# Changes to a minibinder against an ABM domain-containing protein from Hymenobacter

Target sequence: MPTSDKVAERHLLVTVQSQPAHRARVQEILLELVGLVRAEPGCIYYNIFQQAEAPDTFLIAAAWLDDEAIAAHPTPPQSRLVEQLLPLLTAPMQVLPIRRVSENPA

Starting minibinder: STQRLLEIVREKVEKVKKTNDKYDILPFISGIAIVVAIIISENTVGGKLNPKYKKILLKEAEKLLKIVEKKNISEILVQQAKNLIEEIESA

This is the structural model for those sequences.
């Protein structure tokens, strides 16, 4: 198992803003993506959150080992789901690159 | 590094040029947008993207838009390329 390099890691927060009428379908699509994204060899984690007081807003927290790993994302099988997702949103997905400042658990 | 990330952007733009399968093209465009967001985040000072990288990224994004428009496969692909240009222009 390759050792991750904290400085090389690529972490993202992604905001996914659902049209109210399509919230359930948006959640379903995002959950289907979880298995596909986590199967990527360089994916460290991929988690979907729903904003507690704004349930039409979802957040994706995800990370890849390095530039090459994130460059392999997304994959073609995921694109069918992304094509279905995009028309259900009120705005383009917003990507916020972030860095891990804490150490991993022992 | 920013230099490696720029190479990745160029490589993905070339891959888009070489295929007509929309389900290959959409992930290349989505991947470009992710890498561009990283380049912007690492090279913004005082709320402004470094002009050298802005010029390079706009050149690549405009090339991508022309490629996707010429292919004429899907309005979703064209809109994603336009969204990318707007993101870079506003940086």
């Amino acid at each position: 198992m390759p050792t991750s390099d904290k400085v090389a890691e690529r972490h993202l927060l992604v905001t996914v803003q659902s049209q109210p009428a399509h919230r359930a379908r948006v959640q379903e699509i995002l959950l289907e993506l979880v298995g596909l994204v986590r199967a990527e060899p360089g994916c460290i984690y991929y988690n979907i959150f729903q904003q507690a007081e704004a349930p039409d807003t979802f957040l994706i927290a995800a990370a890849w080992l390095d530039d090459e790993a994130i460059a392999a994302h997304p994959t073609p099988p995921q694109s069918r789901l992304v094509e279905q997702l995009l028309p259900l949103l009120t705005a383009p997905m917003q990507v916020l690159p972030i860095r891990r400042v804490s150490e991993n658990p022992a | 590094s920013t230099q490696r990330l720029l190479e990745i952007v160029r490589e993905k733009v070339e891959k888009v040029k070489k295929t007509n399968d929309k389900y290959d093209i959409l992930p290349f465009i989505s991947g470009i947008a992710i890498v561009v967001a990283i380049i912007i985040s690492e090279n913004t000072v005082g709320g402004k993207l470094n002009p050298k990288y802005k010029k390079i990224l706009l050149k690549e994004a405009e090339k991508l838009l022309k490629i996707v428009e010429k292919k004429n496969i899907s309005e979703i692909l064209v809109q994603q390329a336009k969204n990318l240009i707007e993101e870079i222009e506003s940086a």

Every structure and every verdict on binding here is computed, not measured.

## Isoleucine 38 to threonine

This change is predicted to weaken binding greatly. On the binder's second helix, Ile38 rests against the target's Arg10 and Pro97. The smaller, polar threonine loses Pro97, suggesting that this spot needs nonpolar bulk. Binder Tyr23 also parts from target Ser79.

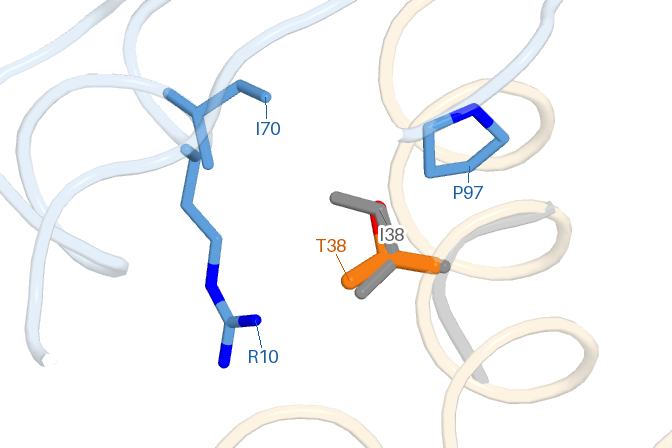
Isoleucine 38 (gray) to threonine (orange), with target Arg10, Ile70 and Pro97 in blue. Only one of the repeated predictions is pictured each time, with dashes for its possible hydrogen bonds; the text counts only contacts that most of the models share.

## Tyrosine 23 to phenylalanine

Once phenylalanine is in place, predicted affinity is about the same. The ring still lies against the target's helical Arg80 and Glu83, so the lost hydrogen bond from tyrosine's hydroxyl to Glu83 appears dispensable. Tyrosine stays.

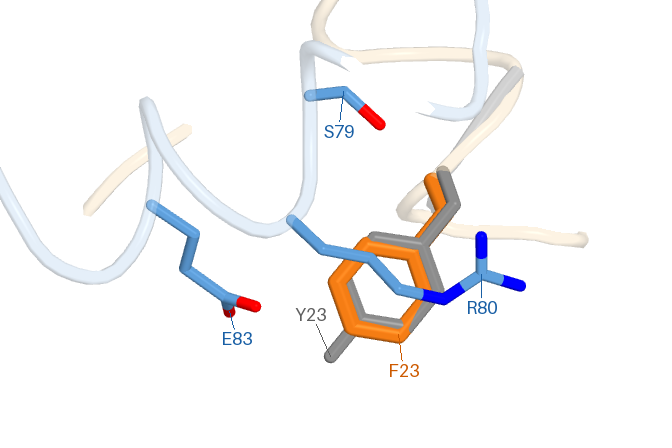
Tyrosine 23 to phenylalanine, with target Ser79, Arg80 and Glu83.

## Leucine 5 to arginine

For this first-helix mutant, computed binding strength shrinks. Arginine keeps leucine's contact with target Asp67 and adds a salt bridge to it, but also approaches target Arg10. Repulsion between the positive charges may outweigh the new pairing.

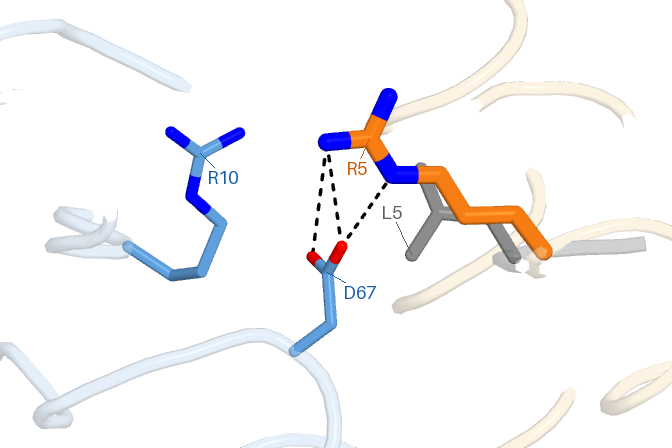
Leucine 5 to arginine, with target Arg10 and Asp67.

## Proline 27 to phenylalanine

With phenylalanine here, the binder is expected to bind about as tightly. Proline meets target Pro74, Thr75 and Ser79, while the aromatic ring spreads along the target loop to Ala72 and Pro76. The wider coverage brings no evident benefit, and proline stays.

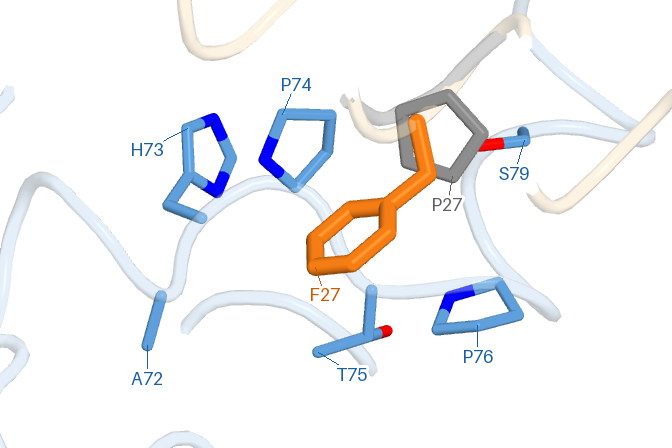
Proline 27 to phenylalanine, with target Ala72 through Pro76 and Ser79.

## Glutamate 42 to aspartate

Were the binder to take on aspartate, the predicted result would be little change in binding. Either acid forms a salt bridge with target Arg10, so side-chain length seems unimportant. The change is not kept.

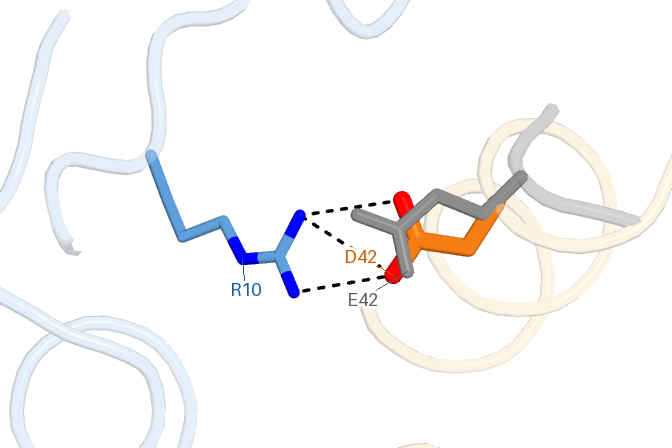
Glutamate 42 to aspartate, with target Arg10.

## Glutamine 80 to phenylalanine

This change counts as a loss for predicted binding. Glutamine reaches from the fourth helix to target Leu86, whereas phenylalanine finds no lasting partner. Binder Tyr23 and Leu26 also lose hold of target Ser79 and Val82, respectively, which may add to the cost.

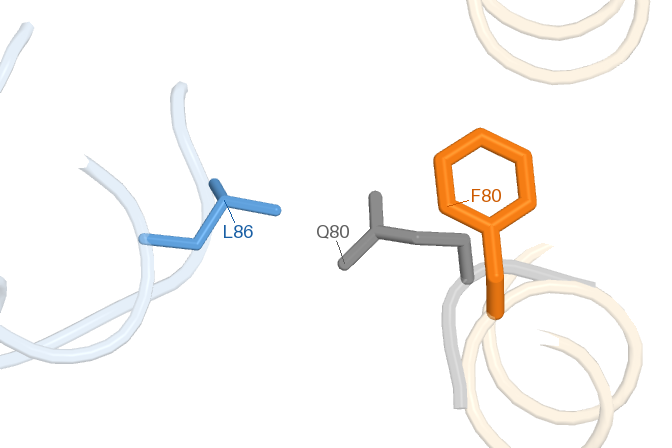
Glutamine 80 to phenylalanine, with target Leu86.

## Serine 1 to glutamate and isoleucine 8 to leucine

Together these changes leave predicted binding essentially unchanged. The binder's first residue gives up its backbone hydrogen bond to target Asp67, while Leu8, similar to isoleucine in size and character, still covers target Asp67 and Ala71. Neither change is kept.

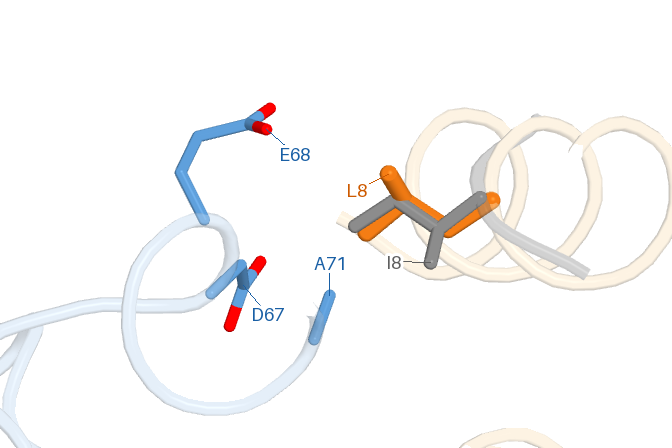
Isoleucine 8 to leucine, with target Asp67, Glu68 and Ala71.

## Tyrosine 23 to phenylalanine and alanine 37 to proline

Once both are in the sequence, predicted affinity is higher, and this mutant replaces the start as the best design so far. Phe23 keeps only target Arg80. Pro37, like alanine, sits on the target's strand residues Val95 and Pro97, and neighboring binder Ile38 gains target Leu12.

Because Phe23 alone is neutral, proline probably supplies the gain, by itself or in combination. Its ring may fit this nonpolar patch more closely than a methyl group.

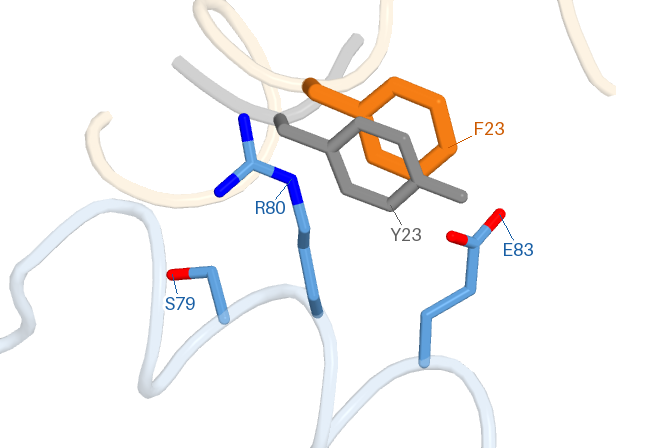
Tyrosine 23 to phenylalanine, with target Ser79, Arg80 and Glu83.

## Lysine 12 to isoleucine

For this mutant, computed binding strength falls sharply. Lys12, on the first helix, lies against target Ala71 and donates a hydrogen bond to its backbone. Isoleucine does neither, presumably for want of reach and an amino group. Binder Ile8 also loses target Asp67.

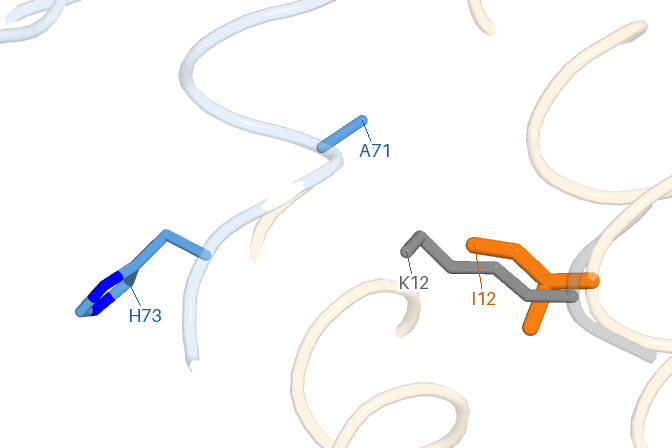
Lysine 12 to isoleucine, with target Ala71 and His73.

## Asparagine 83 to methionine

With methionine in this fourth-helix position, the binder is expected to bind less tightly. Asparagine only grazes target Pro92, whereas methionine settles against it. The contacts do not explain the loss.

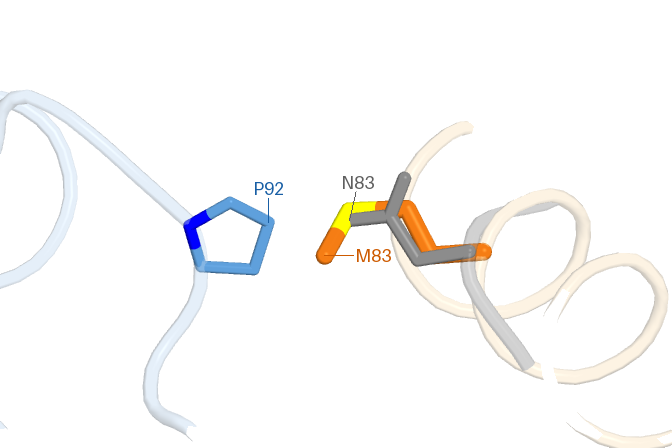
Asparagine 83 to methionine, with target Pro92.

## Lysine 22 to histidine

Adopting histidine would make little difference to modelled binding. A hydrogen bond replaces lysine's salt bridge to target Glu83, apparently an adequate substitute, even though binder Glu42 also loses a salt bridge to target Arg99. Lysine stays.

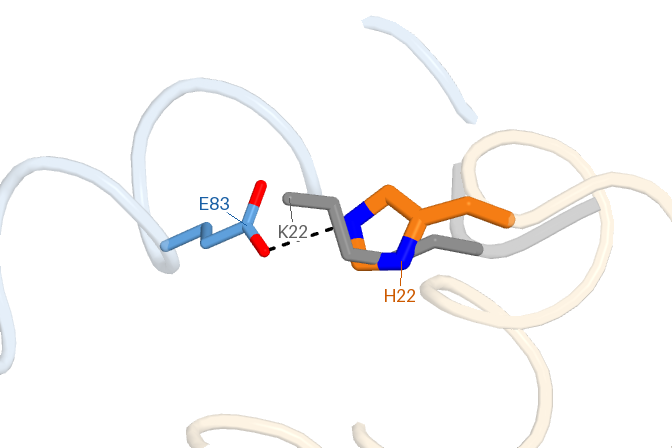
Lysine 22 to histidine, with target Glu83.

## Serine 1 to valine and isoleucine 8 to arginine

This pair amounts to a large loss in predicted binding. Val1 lacks serine's backbone hydrogen bond to target Asp67. Arg8 leaves Asp67 and pairs with target Glu68, which loses its salt bridge to binder Arg4. Glu1 sheds the same hydrogen bond in a neutral mutant, so suspicion falls on arginine, but neither change is tested alone.

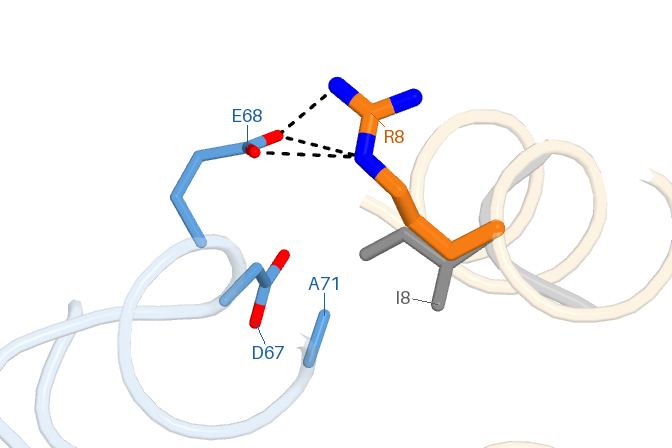
Isoleucine 8 to arginine, with target Asp67, Glu68 and Ala71.

## Lysine 12 to histidine and glycine 31 to phenylalanine

These changes greatly weaken predicted binding. Where glycine only brushes the target, Phe31 presses against its Ile70, Ala71 and Pro74, but His12 loses lysine's hold on Ala71. That echoes the Ile12 mutant, although the bulky new ring could share the blame.

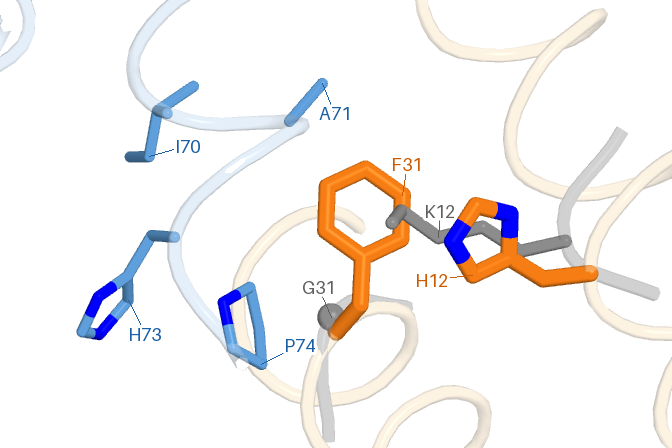
Lysine 12 to histidine and glycine 31 to phenylalanine, with target Ile70, Ala71, His73 and Pro74.

## Serine 30 to leucine

With leucine, the binder is expected to bind more tightly. From the second helix, serine touches only target Pro74; leucine also reaches Ser79 and Val82. It probably buries nonpolar surface between the target's loop and helix. This mutant becomes the best design so far.

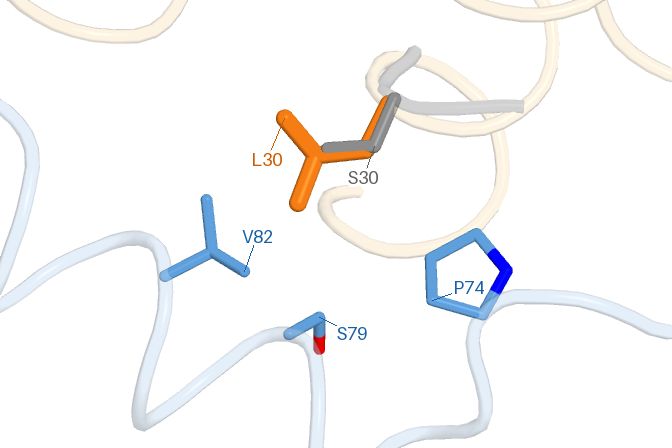
Serine 30 to leucine, with target Pro74, Ser79 and Val82.

## Isoleucine 38 to leucine

Were leucine to take this place, computed binding would hardly change. It preserves isoleucine's contacts with target Arg10, Leu12 and Pro97 and adds Ile70. Set beside the threonine mutant, this suggests that nonpolar bulk matters more than branching. Isoleucine stays.

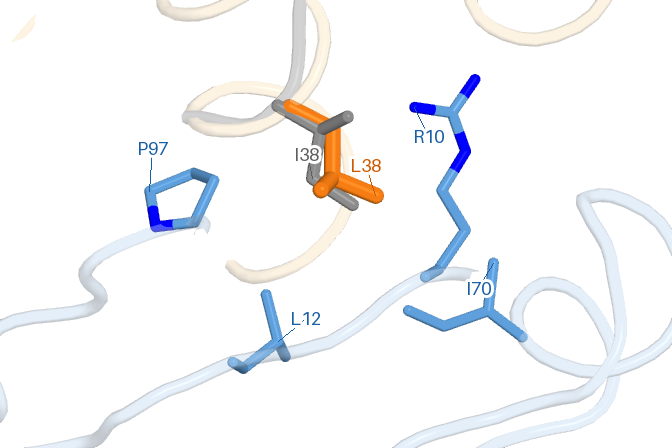
Isoleucine 38 to leucine, with target Arg10, Leu12, Ile70 and Pro97.

## Proline 27 to alanine

This change is a win for predicted binding and is carried forward. Proline here touches target Thr75, Pro76 and Ser79, while alanine meets Pro74 and Pro76. Binder Phe23 regains target Glu83 and its backbone hydrogen bond to Ser79.

Removing proline may relax the second helix. Phenylalanine brings no gain in the starting design, however, so small size or the intervening changes may also matter.

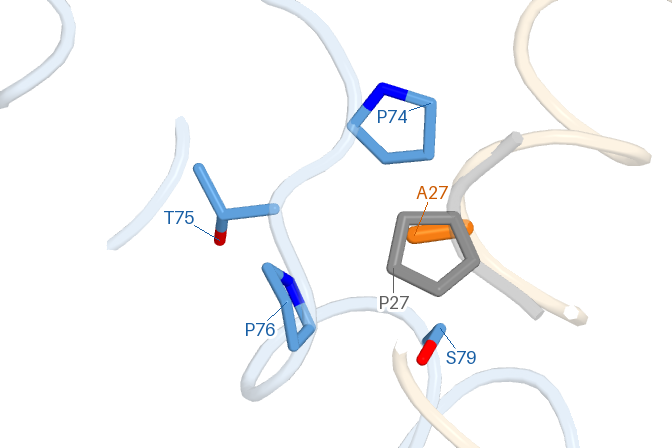
Proline 27 to alanine, with target Pro74, Thr75, Pro76 and Ser79.

## Phenylalanine 23 to tyrosine and alanine 81 to valine

The pair leaves modelled binding about the same and is not kept. Tyrosine restores the hydrogen bond to target Glu83, again with no apparent benefit. On the fourth helix, neither Ala81 nor Val81 makes lasting contact with the target.

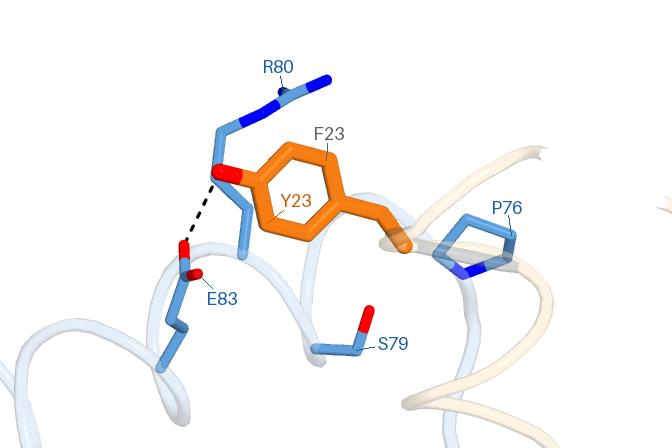
Phenylalanine 23 to tyrosine, with target Pro76, Ser79, Arg80 and Glu83.

## The final design and what the predictions favor

The best design overall combines tyrosine 23 to phenylalanine, proline 27 to alanine, serine 30 to leucine and alanine 37 to proline. It is predicted to bind far better than the start, and its interface is modelled with confidence.

Final sequence: STQRLLEIVREKVEKVKKTNDKFDILAFILGIAIVVPIIISENTVGGKLNPKYKKILLKEAEKLLKIVEKKNISEILVQQAKNLIEEIESA

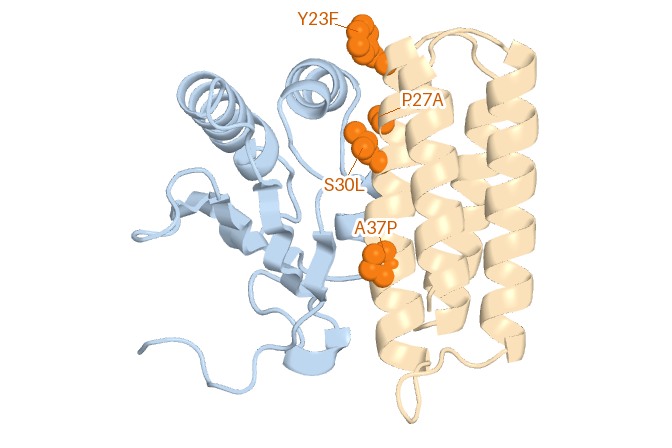
The final complex, with the target pale blue, the binder pale orange and the changed side chains as orange spheres.

The predictions favor a largely nonpolar face on the binder's second helix: an aromatic ring at 23 against target Arg80 and Glu83, alanine at 27 beside the target loop, and leucine at 30 spanning target Pro74 and Val82. Over the target's strands, they favor proline at 37, tested only alongside Phe23, and isoleucine or leucine at 38.

Around this face, they favor binder Lys12 bonding to the backbone of target Ala71, aliphatic residues at 5 and 8, and Gln80 against target Leu86. Either acid at 42 suits target Arg10, and lysine or histidine at 22 suits target Glu83.

They disfavor a small polar residue at binder position 38, shorter replacements for Lys12, arginine at 5 and possibly 8, and bulky nonpolar residues at 80 and 83.